# Designing a minibinder against Cdc123

The target is the cell division cycle protein 123 homolog from Bdelloidea.

Target sequence: MGQVQSSTRNDSVSKSAAKTDNNNTVTKLYEHQLLKRCEHIHFDVEAWYKILQCQTFYTEFIPISPSIAQAFVNYYQTRYNSKKLLNLNDLELIQSIQYHPKDGNPLNSQALIQLYHQELNRLQAKYLNECDSIEGKANMELIAYCYAQFHCLKVANEFEALNLILTSERIFIDLLRALDCQQVQNNKDINTNNIKLHDWSNNIIIREWNSLLDPSMEFRCFVYQSKLTAISQYNHYCKFYQLQNDLTIQQIKITIIEYWEQNVKPLLDPFKEEYCNYIIDLGLIENKLSNELECIVIELNPFAQSTGASLFDWKTDVNQLTGQLNEIEIRVRSDYLPNIDEYTKFIFEQSQLSTKDNLLLGDDDQEPYFTLLNNIHTQLTS

Starting binder: MKKELLVLIDANEEELFDALKELYDNGAPFEEMEEVFEKYFDVPGVEFKEVKVFGKEIYIFREV

Computed backbone of the complex, before any changes:
């Protein structure tokens, strides 16, 4: 599967005009944001990819300039945030990106709806008995939505990749943050003595699509002081039918522990100052010939409350997550999400209402990785 | 008419995040959110133009 993800580093440049008292307040907040960024920059894919290259998807990094990043931001604001199209006339830069929306629908609306119905039909055919209750039906609909979101990330050509980038609110926000960080570093009124400044580096990240990866077989793993402590089903709102067998779960647990100990820990331990506490997302792929499960690294995330804990809770499970208990715990959803029929109705209504605006489940793996920016690069160099 | 990103709030600012998320989910006016925010950072006179929530993240925009 291919996904598109933006990443950020900031240029080190100073000098900006002083502003009013309100701008002094804004400057104080910007210093806070720069410090927060420095604490987690080593979890960008660019930072860890070479260390884990043989354990993860083939990945290409397509650098984008601040002006290209600004063009993406301007396009999104004109199309989605302003609700007006009046200033498309100064869009030669947008046309240099050569977005071609021919038969393509906004990915986040019509394509998602079509994929949802396809997945729902497939699930209904496969799991006929699982819709006997209101909650069971709502759970199957939520699984279908989860699969549809996952499949929306697959791109076959540059137009699909560009459409994902131009319509993604997450990418828009990430690029805004990157541009703001660059502006903040250039502001002479900001005290950066205790802040490590970073040159601008932002990439569109395109990862090879693996058709064997199934969203139900993605697991979030917690590593504290270089010890694996906890494992959670990643897509934690869904009760997945194939995860309801205890023997299967124990096989998954053992596979993850052995894979991490043999293939990940040895690669990260030389870099313990950056990578002793982290969350690692793994995909498990079934080899149909051997019936063995194989692991692949999806990404690394900070061991911090800003990273979702999935089926664990940062407040009540702290002893498990920090390894103070003797056993590694694996959790999967064995009961329906509380109020799942109301939640699923809300998601469906948001999807139908958002034929012009898109609202997705807040899930770390929703951003695309396998996308080709070749068309954008070619258009910008011509 | 123009806006810019003022700040990202996530669960690393746990008390602030929880307070703002509750107000946001309940549809509270920006003035209530601004008061909580200003108290937490000990800053005066912040005006929110837009607030967006992505899972464990709150993005706050100001008018330029």
């Amino acid at each position: 599967m291919g996904q598109v993800q933006s990443s950020t580093r900031n240029d080190s440049v100073s000098k900006s005009a002083a502003k009013t008292d309100n701008n002094n307040t804004v400057t104080k907040l910007y210093e806070h944001q720069l410090l927060k960024r420095c604490e987690h920059i080593h979890f960008d894919v660019e930072a860890w990819y070479k260390i884990l290259q043989c354990q993860t998807f083939y990945t290409e990094f397509i650098p984008i300039s601040p002006s290209i990043a600004q063009a993406f931001v301007n396009y999104y604001q004109t199309r989605y945030n302003s609700k007006k199209l009046l200033n498309l006339n100064d869009l030669e830069l947008i046309q240099s990106i050569q977005y071609h929306p021919k038969d393509g629908n906004p990915l986040n609306s019509q394509a998602l709806i079509q994929l949802y119905h396809q997945e729902l039909n497939r699930l209904q055919a496969k799991y006929l008995n699982e819709c006997d209750s209101i909650e069971g039906k709502a759970n199957m609909e939520l699984i279908a939505y989860c699969y549809a979101q996952f499949h929306c990330l697959k791109v076959a050509n540059e137009f699909e990749a560009l459409n994902l980038i131009l319509t993604s609110e997450r990418i828009f926000i990430d690029l805004l943050r990157a541009l703001d960080c660059q502006q903040v570093q250039n502001n002479k009124d900001i005290n950066t003595n205790n802040i490590k400044l970073h040159d601008w580096s932002n990439n569109i990240i395109i990862r090879e699509w693996n058709s064997l990866l199934d969203p139900s077989m993605e697991f979030r793993c917690f590593v504290y002081q270089s010890k694996l402590t906890a494992i959670s089903q990643y897509n934690h709102y869904c009760k997945f039918y194939q995860l309801q067998n205890d023997l299967t779960i124990q096989q998954i647990k053992i596979t993850i522990i052995e894979y991490w100990e043999q293939n990940v820990k040895p690669l990260l331990d030389p870099f313990k100052e950056e990578y002793c506490n982290y969350i690692i997302d793994l995909g498990l792929i079934e080899n149909k010939l051997s019936n063995e499960l194989e692991c692949i690294v999806i990404e690394l995330n900070p061991f911090a409350q800003s990273t979702g804990a999935s089926l664990f809770d940062w407040k009540t499970d702290v002893n498990q997550l920090t390894g103070q208990l003797n056993e590694i715990e694996i959790r999967v959803r064995s009961d329906y999400l509380p109020n799942i029929d109301e939640y699923t109705k809300f998601i469906f209504e948001q999807s139908q209402l958002s034929t012009k605006d898109n609202l997705l489940l807040g899930d770390d793996d929703q951003e695309p990785y396998f996308t080709l920016l070749n068309n954008i690069h070619t258009q910008l160099t011509s | 008419m123009k806006k810019e990103l003022l700040v990202l709030i996530d669960a690393n600012e746990e008390e602030l995040f929880d307070a703002l998320k509750e107000l946001y989910d309940n549809g509270a006016p920006f003035e209530e959110m601004e008061e909580v925010f200003e108290k937490y950072f000990d800053v005066p006179g912040v005006e929110f133009k837009e607030v967006k929530v992505f899972g464990k993240e709150i993005y706050i925009f100001r008018e330029v």

All structures and binding outcomes described here are computed, and none is measured.

## Variant 1

What happens when the binder receives I9E in strand 1 and R62I in strand 3?

Prediction: The pair comes out behind the starting design, which remains the parent, meaning the best design so far. One replacement adds a negative charge and the other removes a positive one. Neither design has a reliable placement on the target, so contacts cannot explain the difference.

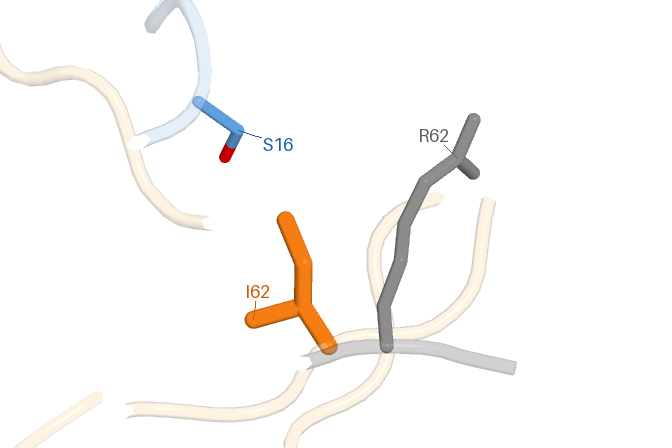
Binder R62I near target S16, with the parent laid onto the variant's pose (old side chain gray, new one orange, target residues blue). Only one of the repeated predictions is pictured each time, with dashes for its possible hydrogen bonds; a bond that most other predictions lack is treated as absent in the text.

## Variant 2

How does the binder respond to E13S in a loop?

Prediction: Computed binding goes down, and the parent stays. Serine is shorter than glutamate and uncharged, but the binding mode is uncertain with either, so no lost partner can be identified.

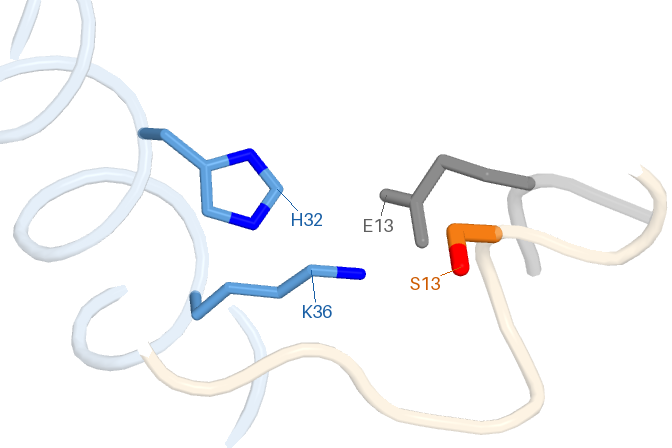
Binder E13S with target H32 and K36.

## Variant 3

What follows from F37L and F41S, both in the binder's helix 2?

Prediction: The pair is predicted to be damaging and is dropped. Removing two aromatic rings might loosen the binder's own packing, although there is no dependable model of the complex to test this against.

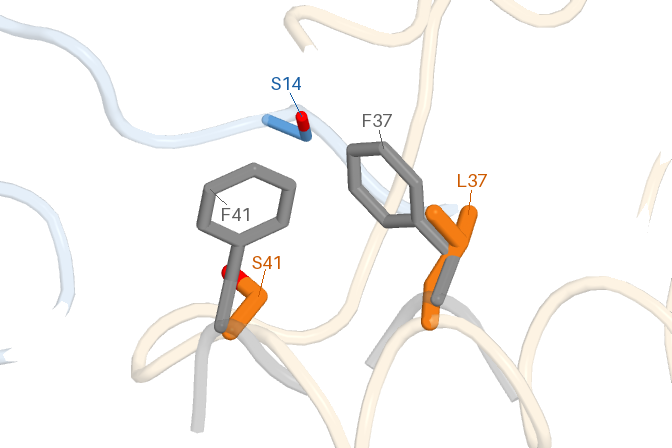
Binder F41S and F37L with target S14, the parent overlaid on the variant's pose.

## Variant 4

What do D10P in strand 1 and the loop replacements A11L and G45S do to the binder?

Prediction: Predicted binding is weaker, so none is kept. Adding proline and removing glycine both restrict a backbone, but the binder's position remains unresolved and the cause is unclear.

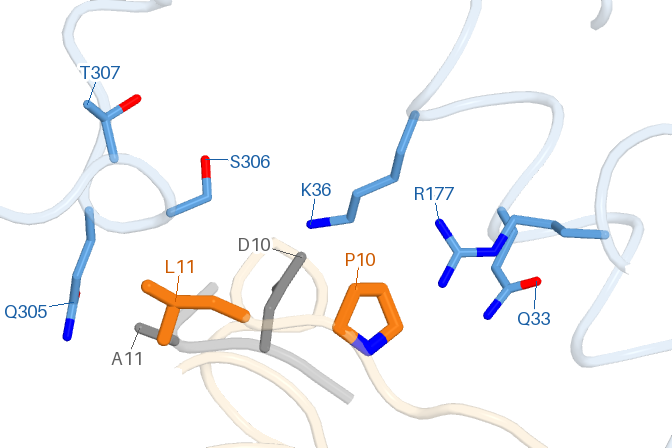
Binder A11L and D10P with target Q33, K36, R177 and Q305 to T307.

## Variant 5

How does the binder fare with E4R in strand 1, E13L in a loop and E14Q in helix 1?

Prediction: The set is predicted to be deleterious, and the starting design remains the parent. Three acidic side chains disappear and a basic one arrives. Without a trustworthy pose, this change in charge cannot be tied to any target patch.

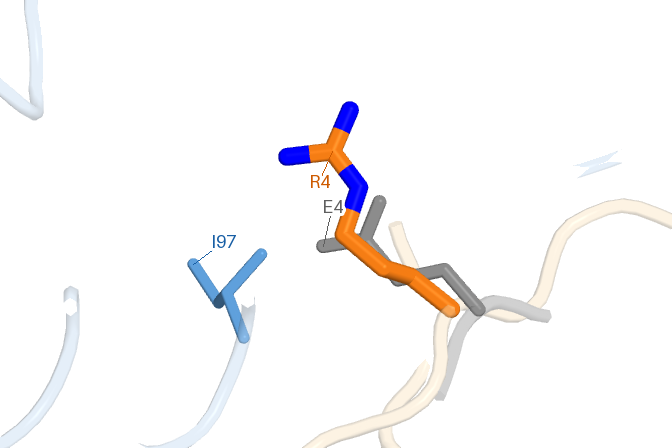
Binder E4R near target I97, the parent superimposed on the variant's pose.

## Variant 6

What is the effect of L5I and L6I in the binder's strand 1, together with N12D in the following loop?

Prediction: Predicted binding is stronger, and this variant becomes the parent. The binder now has a well-defined place on the target. Its I5 rests against target V26 and Y30, and its I6 against target L176 and R177. Binder D12 hydrogen-bonds to the backbone of target Q305 and S306, and to the S306 side chain.

Isoleucine's branched side chain suits a strand, and aspartate is a good hydrogen-bond acceptor. Either could help, but the replacements arrive together and none can be credited alone.

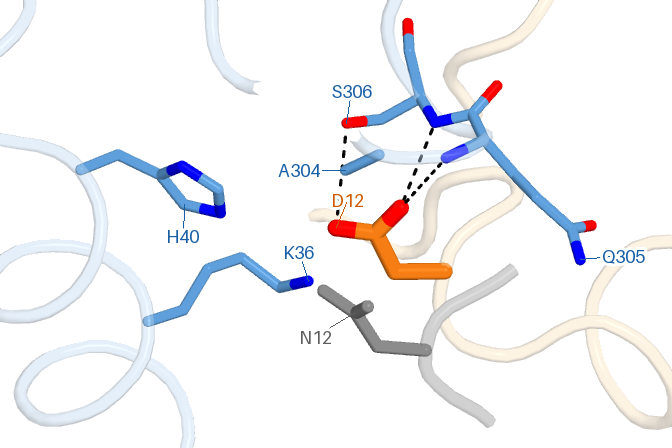
Binder N12D with target K36, H40, A304, Q305 and S306.

## Variant 7

What does R62L, in the binder's strand 3, do on its own?

Prediction: Computed binding goes up sharply, and L62 is carried forward. The arginine hydrogen-bonds to target N22, whereas the leucine lies against target L29. The binder also shifts, bringing its K3 onto target V26, its E13 onto target H32 and its V64 onto target T25.

A compact hydrophobic side chain probably suits this nonpolar face of the target helix better than a long charged one, and may let its neighbours settle closer.

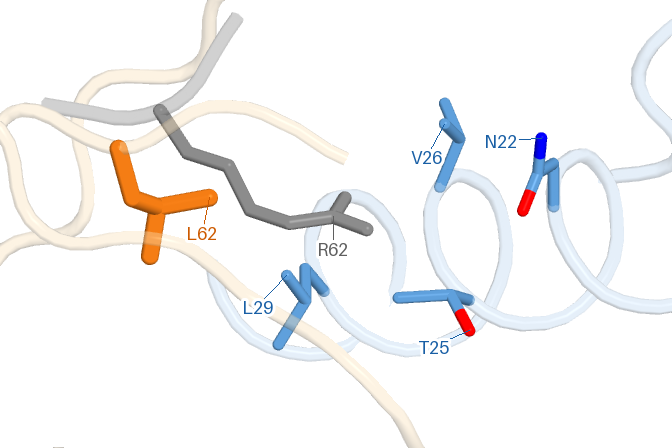
Binder R62L with target N22, T25, V26 and L29.

## Variant 8

What happens when the binder takes K52L in strand 2 and L62Y in strand 3?

Prediction: The variant comes out far behind in the prediction and is discarded. In the parent, binder K52 forms a salt bridge with target E169, and binder L62 meets target L29. The variant no longer has a reliable placement at all. Leucine cannot make the salt bridge, and tyrosine may fit poorly beside L29, so either replacement could be responsible.

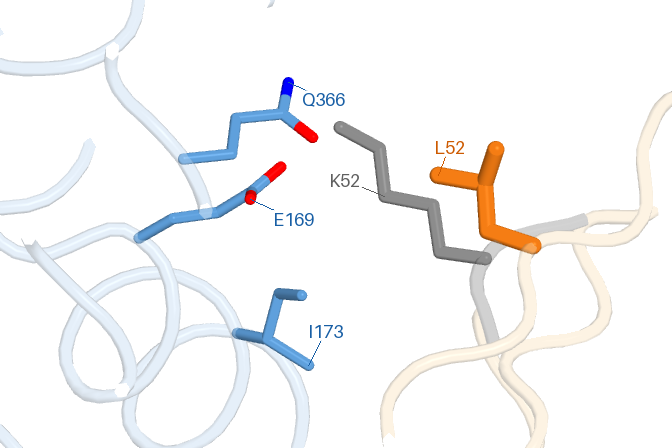
Binder K52L with target E169, I173 and Q366, the variant laid onto the parent's pose.

## Variant 9

How do I9V in strand 1 and F41L in helix 2 affect the binder?

Prediction: The pair is predicted to be advantageous, giving a new parent. Binder I9 only grazes target H32, and V9 has no consistent target contact. Binder F41 presses against target L29 and H32, while L41 just brushes these and K28.

The gains appear nearby: binder V43 now meets target L29, and binder P44 makes a backbone hydrogen bond with target T25. Smaller side chains may allow this loop to approach the target helix, though their separate contributions are unknown.

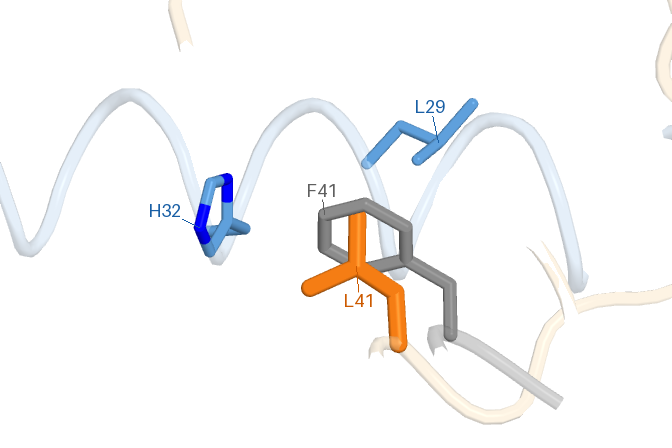
Binder F41L with target L29 and H32.

## Variant 10

What results from the binder replacements I6E in strand 1, D12M in a loop and F54Q in strand 2?

Prediction: Predicted binding is much weaker, and the parent stands. In the parent, I6 contacts target L176 and R177, D12 hydrogen-bonds to target Q305 and S306, and F54 covers target E169 and I173. The variant has no dependable pose. Two hydrophobic residues become polar and a strong hydrogen-bond acceptor is lost, which plausibly undermines several anchors at once.

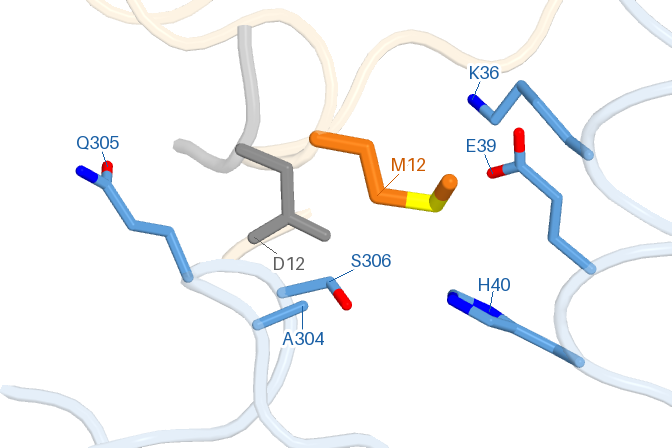
Binder D12M with target K36, E39, H40 and A304 to S306.

## Variant 11

What if the binder combines E4A in strand 1 with L41F in helix 2?

Prediction: The combination is predicted to be strongly deleterious and is not kept. Binder E4 skims target Y30 and D180, whereas A4 sits against Y30. The restored F41 lies against target L29 and H32 and makes a backbone hydrogen bond with K28.

The binder moves, however. Its K3 leaves target V26, its I6 gains target L29, and its I5 trades packing with target V26 and Y30 for contact with L176 and a backbone hydrogen bond with Y30. This rearrangement of strand 1 may cost more than the new contacts return. An earlier parent carries F41, so the ring itself is compatible with a modelled interface.

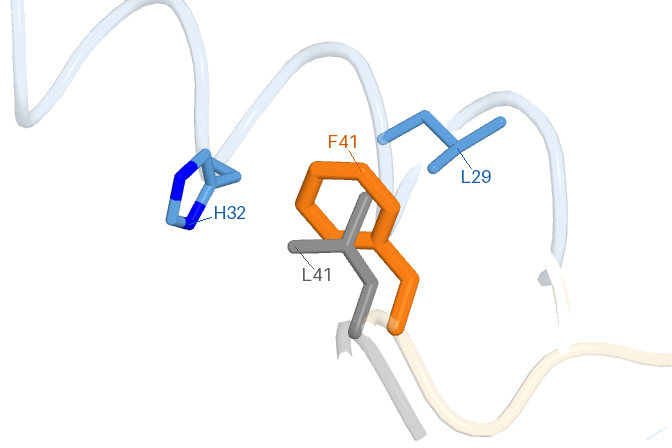
Binder L41F with target L29 and H32.

## Variant 12

How does D18Y in the binder's helix 1 fare?

Prediction: Computed binding goes down steeply, so D18 stays. The aspartate only just reaches target K315, while the tyrosine rests against it. The pose changes, separating binder V7 from target L29, binder E13 from target H32 and binder F54 from target E169. Accommodating the ring seems to cost contacts elsewhere, and losing a negative charge near the lysine may also matter.

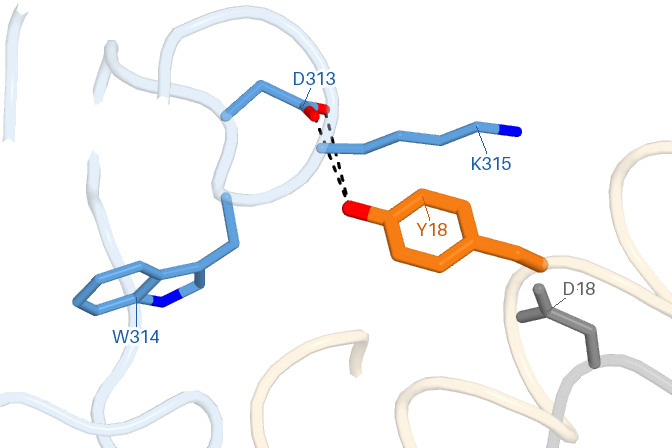
Binder D18Y with target D313, W314 and K315.

## Variant 13

What do L8Y in strand 1 and D18N in helix 1 mean for the binder?

Prediction: The variant comes out behind in the prediction, leaving the parent unchanged. Like L8, binder Y8 makes a backbone hydrogen bond with target Q33 and lies against K36 and R177. Binder N18 keeps a marginal contact with target K315, and binder D12 gains a hydrogen bond to target H40. These contacts do not explain the decline, though the lost charge at position 18 is again a possible factor.

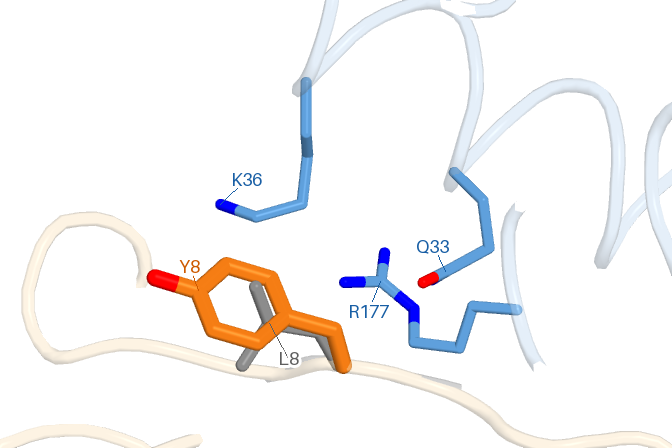
Binder L8Y with target Q33, K36 and R177.

## Variant 14

How does the binder respond to I6L in strand 1, L41P in helix 2 and K52E in strand 2?

Prediction: The set is predicted to be highly damaging and is dropped. Binder L6 retains the contacts with target L176 and R177. P41 keeps only a glancing contact with target K28, and proline may distort the helix. K52E turns the salt bridge with target E169 into a close pair of negative charges, a likely penalty that is not isolated here.

As the binder shifts, its E14 packs against target K315 and its Y40 engages target H32. Meanwhile, binder V7 loses target Q33, E13 loses its packing with target H32, and D42 loses its salt bridge with target K28.

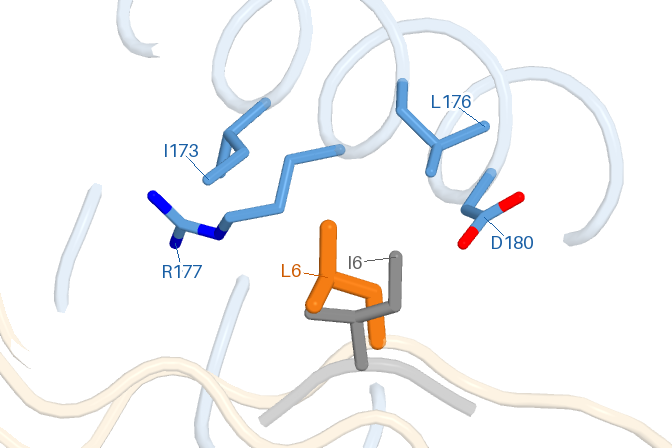
Binder I6L with target I173, L176, R177 and D180.

## The best design

Variant 9 is the best overall and comes out far ahead of the start in the prediction, with a confidently modelled interface. It carries L5I, L6I, I9V, N12D, F41L and R62L.

Final binder: MKKEIIVLVDADEEELFDALKELYDNGAPFEEMEEVFEKYLDVPGVEFKEVKVFGKEIYIFLEV

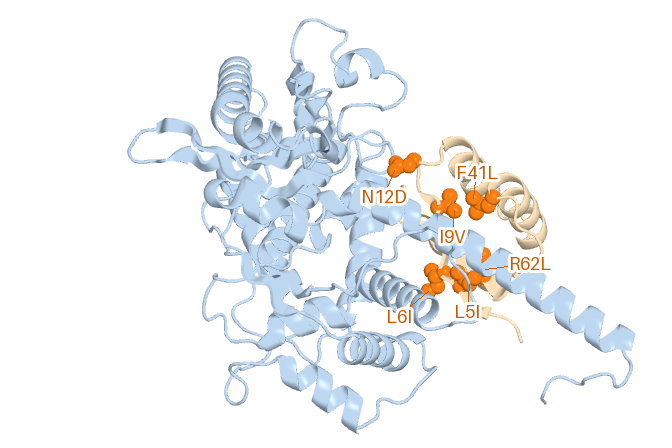
The whole final complex, with the target pale blue, the binder pale orange and side chains that differ from the start as orange spheres.

## What this target wants from a binder

The predictions favor hydrophobic side chains against two helical stretches of the target. Binder I5, V7, F37, V43, L62 and V64 cover the face around target T25, V26, L29 and Y30, with leucine at 62 the only gain isolated by a single replacement. Binder I6, L8, F54, Y59 and F61 cover the stretch around target I173, L176 and R177.

Around these patches, the models favor matched polar groups. Binder D12 hydrogen-bonds to the target loop at Q305 and S306. Salt bridges join binder D10 and E13 to target K36, E14 to target K315, D42 to target K28, K52 to target E169 and E57 to target R170. Many of these positions are supported by modelled contacts alone.

The predictions also favor the smaller binder pair V9 and L41, and argue directly against tyrosine at 18. Combined replacements suggest, less firmly, avoiding polar residues at 6 and 54, tyrosine at 8 or 62, proline at 41, and loss of D12 or K52. A new local contact can accompany weaker predicted binding, so each replacement is best judged across the whole interface.